Mutants of a minibinder against HxsD

The target is the bacterial His-Xaa-Ser system protein HxsD.

Target sequence: MLERVISFDPAAYSLETIQRAAYRYIDKFSIGFNVKEASIDCILQFDKEVDDLDGVIQDFRKEVLDQHLRARIAKETESIRHLILAHAFSRTGLV

Starting binder sequence: SNIKILTIRREGVTAVLIFDFDKGIVTIIAEKDGKVLERTVPLSDMDLALAIRNEFLFELLNQ

Predicted starting complex, target first:
């Protein structure tokens, strides 16, 4: 069994974002999170049979960024959607 | 069976998600100071699994 430690700044990435990425990769490694005030430390545990361990880690980092961007886009889209619906309701509510 | 484990350690709480790919389930267990919370959900429902974990963390961190 091989271990790798990577860390994220909780001011940059939420624990939920990192965990959503980890959930998608849970078939490739087991993972522990030590959540601290200034750091989220991730301990990745691999089977010895993993051929491209560094590639998997790099793919996991990319998924964390992707989940972060998805969360920001969803938040922005929801706000725009609320404005569109509020405007539509105002016009139809004048019946 | 094909098992993977996700563990979270935060402020004296330990939360564990046990992924059983053969049974298609995730068991969420969280503990602080001898108080244990546990629930099992389908592995395919990530949003539910993470929501339960968040509820367990919230409850244990606020005691």
């Amino acid at each position: 069994m091989l271990e790798r430690v990577i860390s994220f700044d909780p001011a940059a990435y939420s624990l939920e974002t990192i965990q959503r990425a980890a959930y998608r990769y849970i078939d490739k490694f087991s993972i522990g999170f030590n959540v601290k005030e200034a750091s989220i430390d991730c301990i990745l545990q691999f089977d010895k049979e993993v051929d491209d361990l560094d590639g998997v880690i790099q793919d996991f980092r990319k998924e964390v960024l992707d989940q972060h961007l998805r969360a920001r886009i969803a938040k922005e889209t929801e706000s725009i959607r609320h404005l569109i619906l509020a405007h539509a309701f105002s016009r139809t509510g004048l019946v | 069976s094909n098992i993977k484990i996700l563990t979270i350690r935060r402020e004296g709480v330990t939360a564990v998600l046990i992924f059983d790919f053969d049974k298609g389930i995730v068991t969420i267990i969280a503990e602080k100071d001898g108080k244990v919370l546990e629930r099992t959900v389908p592995l395919s429902d990530m949003d539910l699994a993470l929501a339960i974990r968040n509820e367990f963390l919230f409850e244990l961190l606020n005691q």

All structures and binding effects described here are predicted by computation, and none has been measured.

What does F19L do in the binder's second strand? Computed binding goes down relative to the template, meaning the best design so far, here the starting binder. Leucine keeps the position hydrophobic but removes its ring. Neither design is placed reliably on the target, so contacts cannot explain the difference.

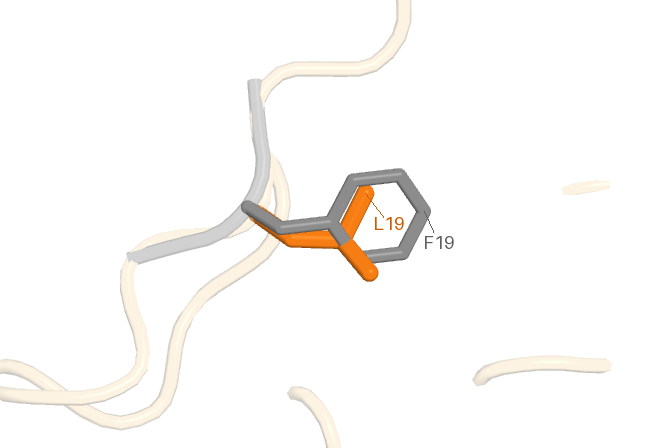
F19L, with the old binder laid onto the new pose, shows the old side chain in gray and the new in orange, while target residues, blue in close-ups, are too distant to appear. Only one of the repeated predictions is pictured each time, with dashes for its possible hydrogen bonds; the discussion ignores those that don't recur across predictions.

How does M46L fare in the binder's helix? It underperforms in silico. A flexible side chain becomes a branched one, but with both poses uncertain, no particular contact can be blamed.

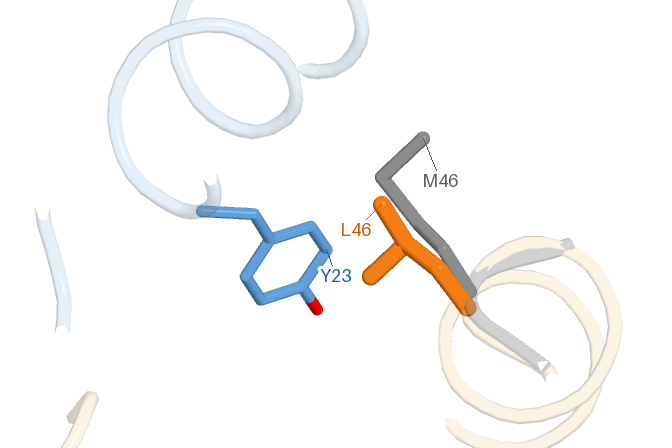
M46L near target Y23, with the old binder laid onto the new pose.

What about L50R, a turn further along? Computed binding goes down. The mutation exchanges a hydrophobic side chain for a long, positive one, and the binder's placement remains unresolved.

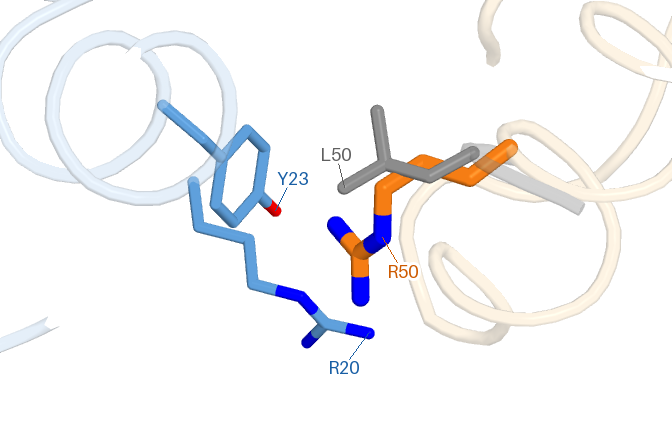
L50R with target R20 and Y23.

What happens with A49F+L50Y? This mutant underperforms the template in silico. It puts aromatic rings at neighboring helix positions without producing a dependable pose, and their effects cannot be separated.

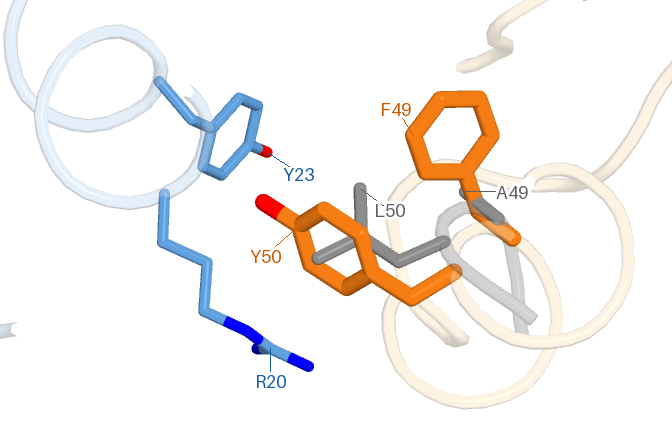
A49F+L50Y near target R20 and Y23, with the old binder laid onto the new pose.

How does the binder respond to F19S+V26T? Its computed binding goes down. Small polar residues replace hydrophobic ones in its second and third strands, which might loosen the fold, though there are no trustworthy contacts to interpret.

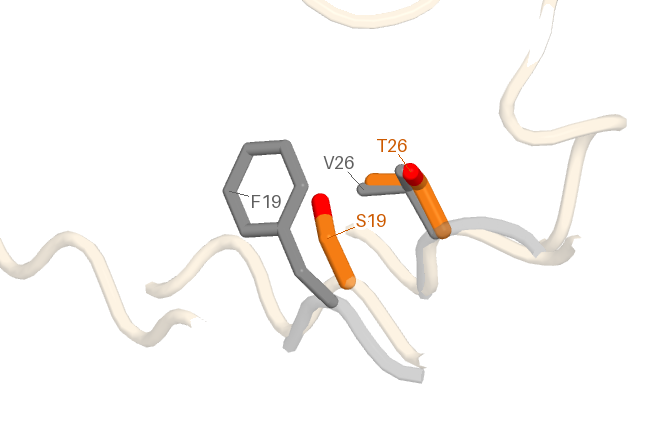
F19S+V26T, with the old binder overlaid on the new pose and no target residue near enough to draw.

What does D47W do in the binder's helix? It underperforms in silico. A negative charge gives way to a bulky ring, and how the chains meet is still unclear.

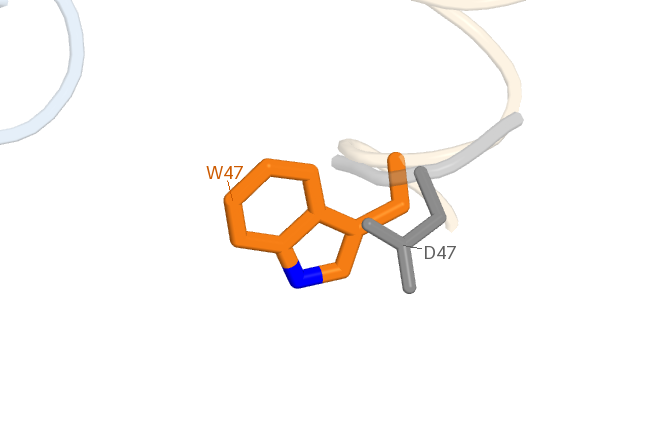
Binder D47W, with the old binder overlaid on the new pose and no target residue in range.

And D47L at the same position? Computed binding goes down, again without a reliable pose. Both hydrophobic replacements rank below aspartate, suggesting that its charge or polarity is useful.

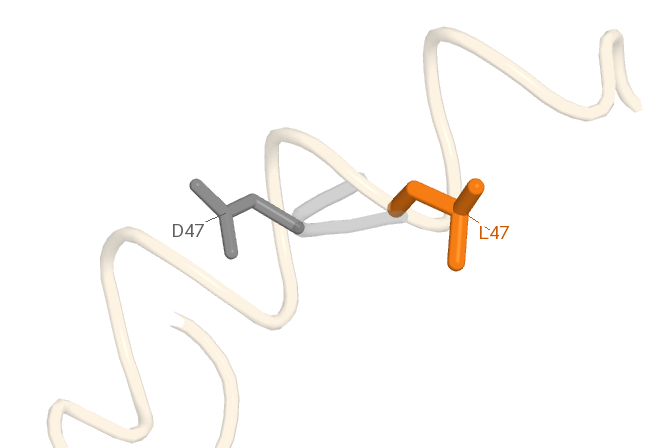
Binder D47L, with the old binder overlaid on the new pose and no target residue nearby.

What comes of I5T in the binder's first strand? Computed binding goes up, and this mutant becomes the template. Where the isoleucine version had no reliable placement, T5 makes a backbone hydrogen bond to target S30 and pairs backbone to backbone with target I31. Threonine is well suited to strands and may favor this pairing, although backbone contacts alone do not explain the side-chain preference.

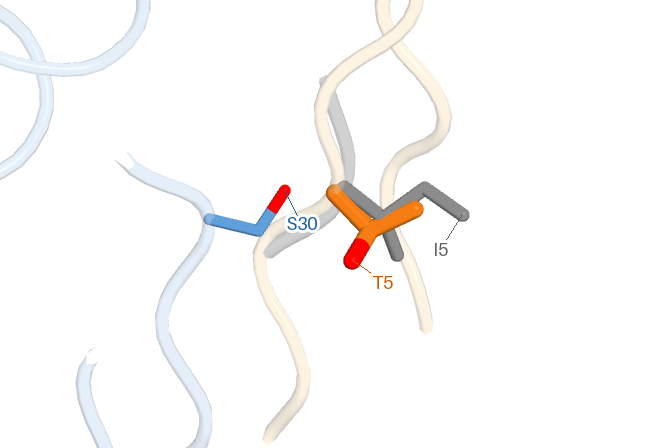
I5T with target S30.

How does K4D compare with this template? It underperforms by a wide margin in silico. Binder K4 lies against target I26, F29 and S30 and forms a salt bridge with target D47. Aspartate is shorter and would probably repel that acidic partner, and the mutant has no well-defined pose.

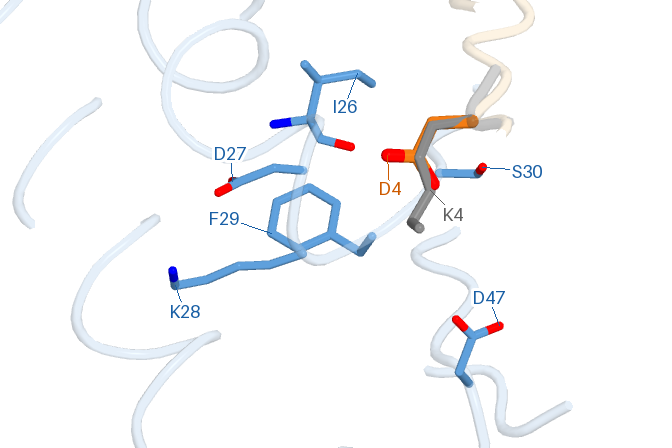
K4D laid onto the earlier pose, with target I26, F29, S30 and D47.

What is the effect of K4L+L43K? Computed binding goes down sharply, and the pose becomes uncertain. Leucine cannot keep the salt bridge to target D47, while the new lysine puts a charge in a binder loop where L43 only grazed target Y23. Either mutation, or both, could be responsible.

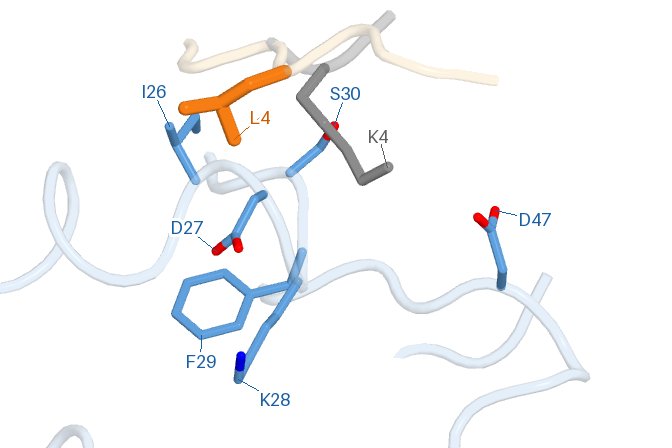
K4L laid onto the earlier pose, with target I26, F29, S30 and D47.

What does K4I do on its own? It underperforms in silico and cannot be placed with confidence. Isoleucine offers hydrophobic surface but lacks lysine's reach and charge. Taken together, the position 4 mutants suggest that a long, positive side chain suits the patch around target D47.

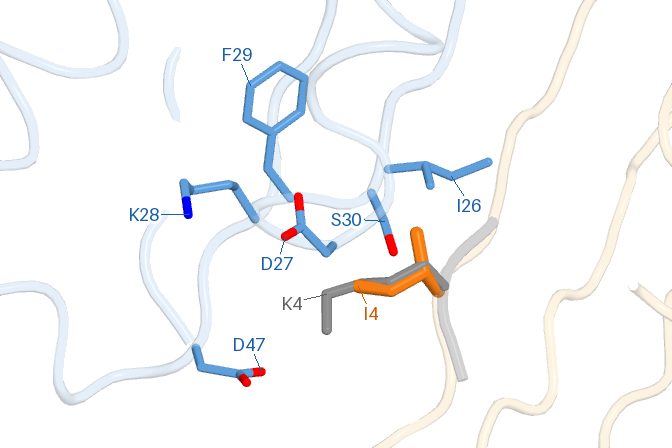
K4I with target I26, F29, S30 and D47.

How does L6P fare in the same strand? Computed binding goes down steeply. Binder L6 rests on target I31 and F33, whereas the proline mutant has no settled pose. Proline lacks a backbone NH and restricts the chain's shape, so it probably distorts the pairing strand.

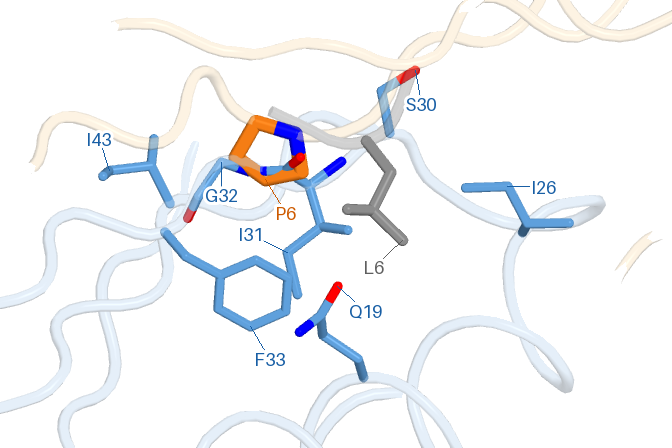
L6P laid onto the earlier pose, with target residues including S30, I31, G32 and F33.

What about L6M? It strongly outperforms the template in silico and is carried forward with I5T. M6 keeps leucine's contacts with target I31 and F33 and also reaches A22, Y23 and I26 on the target helix. A longer, flexible side chain appears to fit better between that helix and strand. Elsewhere, binder L43 gains a backbone hydrogen bond to target Y23, and target R20 gains packing from binder M46 and a salt bridge from binder D47. In exchange, binder R9 loses its backbone pairing with target F33 and V35, and binder R10 leaves V35.

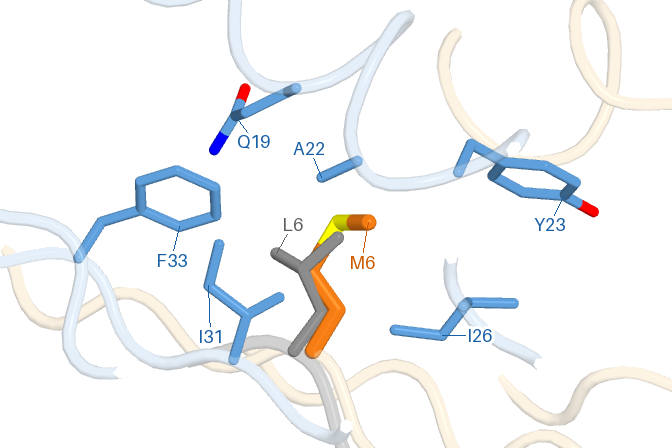
L6M among target Q19, A22, Y23, I26, I31 and F33.

What follows from M6W? Computed binding goes down. Tryptophan touches target Q19, A22, Y23, I26 and I31 but gives up F33. Binder R9 and R10 regain their earlier contacts, yet binder K4 loses its salt bridge and binder L17 and F19 come away from target Y23. The rigid ring seems to shift the binder at its neighbors' expense.

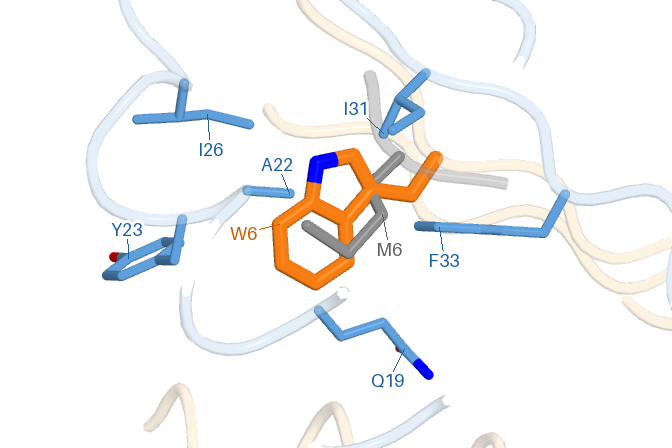
M6W among target Q19, A22, Y23, I26, I31 and F33.

What does F21Y do in a binder loop? It underperforms heavily in silico. F21 sits against target I26 and D27, which tyrosine only brushes. Although binder R9 and R10 recover contacts, binder K4 leaves target S30, and target Y23 loses both its packing with binder L17 and its hydrogen bond from binder L43. The added hydroxyl may be hard to accommodate without moving the loop.

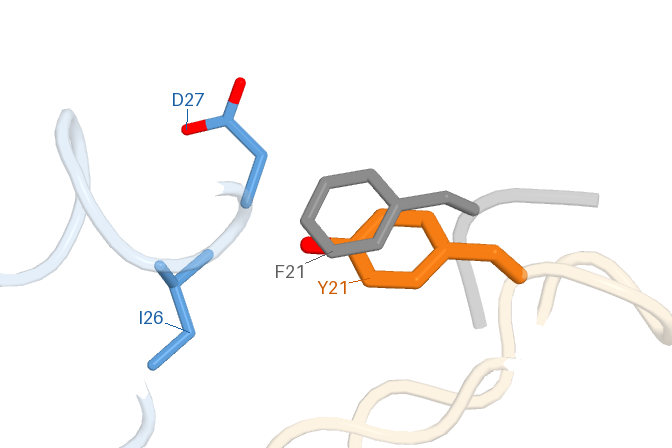
F21Y with target I26 and D27.

How does F19R+F21L turn out? Computed binding goes far down, and no reliable pose remains. In the template, binder F19 covers target Y23 and I26, while binder F21 meets target I26 and D27. Removing both rings plausibly breaks up this hydrophobic patch, though each mutation's share is unknown.

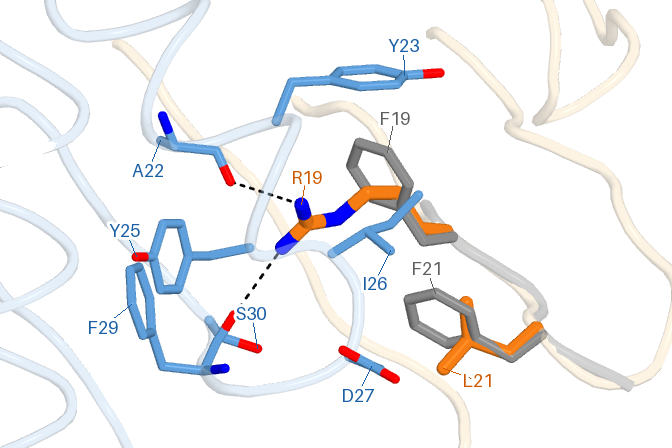
F19R+F21L with target residues including Y23, I26 and D27.

What happens with F19H? The mutant greatly underperforms in silico. Histidine retains contact with target Y23 and I26 and even adds a hydrogen bond to Y23. However, binder L43 loses its own bond to Y23, binder M46 leaves target R20, and binder K4 moves from target S30 toward D27 and K28. A polar ring may seat the binder less well than phenylalanine does.

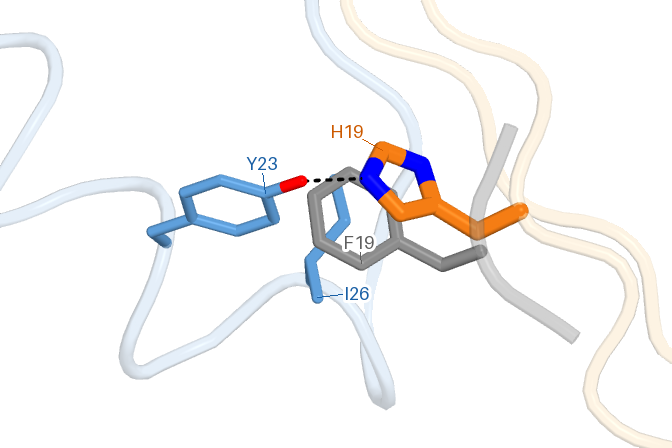
F19H with target Y23 and I26.

What is the result of D45N+R53K? Computed binding goes up, and both mutations join the template. Binder loop residue 45 only skims target Y23, before and after. In the binder helix, K53 keeps arginine's hydrogen bond to target Q19 and adds a salt bridge with target E16, which also gains a hydrogen bond from binder N54. Binder M6 trades target I26 for Q19, binder R9 pairs again with target F33, and binder L17 leaves target Y23. The bonds around E16 are a plausible explanation, but neither mutation is tested alone.

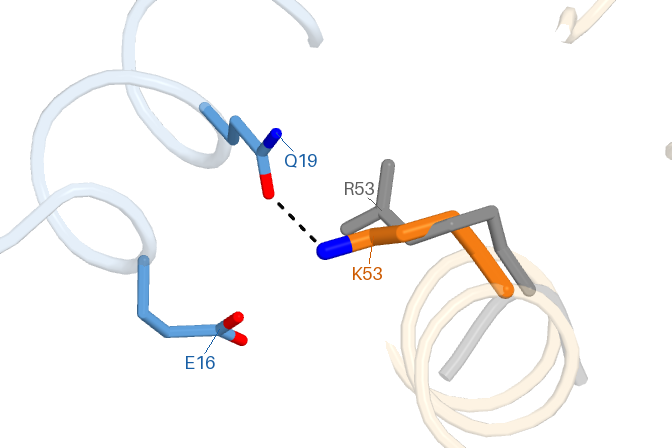
R53K with target E16 and Q19.

How does F19D compare? Computed binding goes down markedly. Aspartate touches target Y23 and hydrogen bonds to it, but loses phenylalanine's contact with target I26. Binder L43 loses its bond to Y23 and binder M46 separates from target R20 and R24, while binder R9 and R10 gain contacts with target V35. As with histidine, a hydrogen bond appears to be a poor substitute for a nonpolar ring.

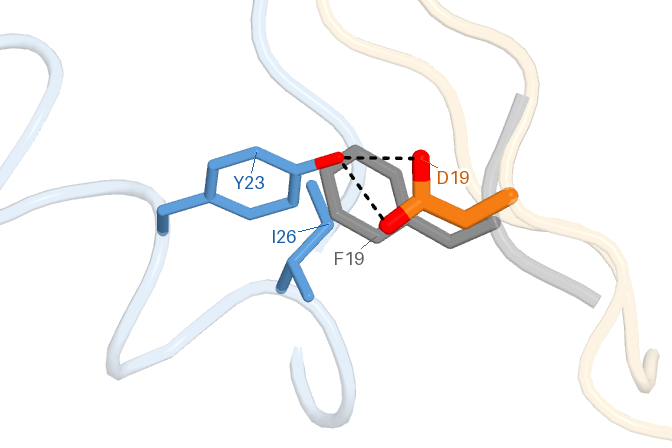
F19D with target Y23 and I26.

Which design ranks highest overall? It is I5T+L6M+D45N+R53K, which far outperforms the starting binder in silico and has a confidently predicted interface.

Final binder sequence: SNIKTMTIRREGVTAVLIFDFDKGIVTIIAEKDGKVLERTVPLSNMDLALAIKNEFLFELLNQ

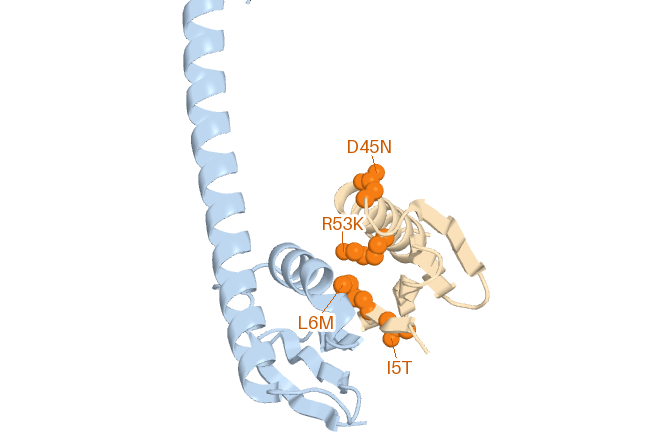
The final complex, with the target pale blue, the binder pale orange and the side chains that differ from the start as orange spheres.

What, then, does HxsD want from a binder? The predictions favor a first strand that pairs with the target's backbone at I31 and F33, through binder T5, T7 and R9. On that strand they prefer threonine to isoleucine at position 5, a lysine at 4 that reaches target D47, and a flexible methionine at 6 between the target's helix and strand. Phenylalanines at binder positions 19 and 21 cover the patch around target Y23 and I26, supported by the backbone bond from binder L43 to Y23.

On the binder helix, the favored design sets nonpolar M46, A49 and L50 around target Y23, with M46 and L50 also against target R20. Complementary polar groups border them: binder D47 for target R20, K53 for target E16 and Q19, and N54 for target E16. The predictions disfavor acidic or branched hydrophobic residues at binder position 4, proline or tryptophan at 6, polar residues at 19 and tyrosine at 21. The replacements tried at 46, 47, 49 and 50 also rank lower, though only in designs whose poses are uncertain.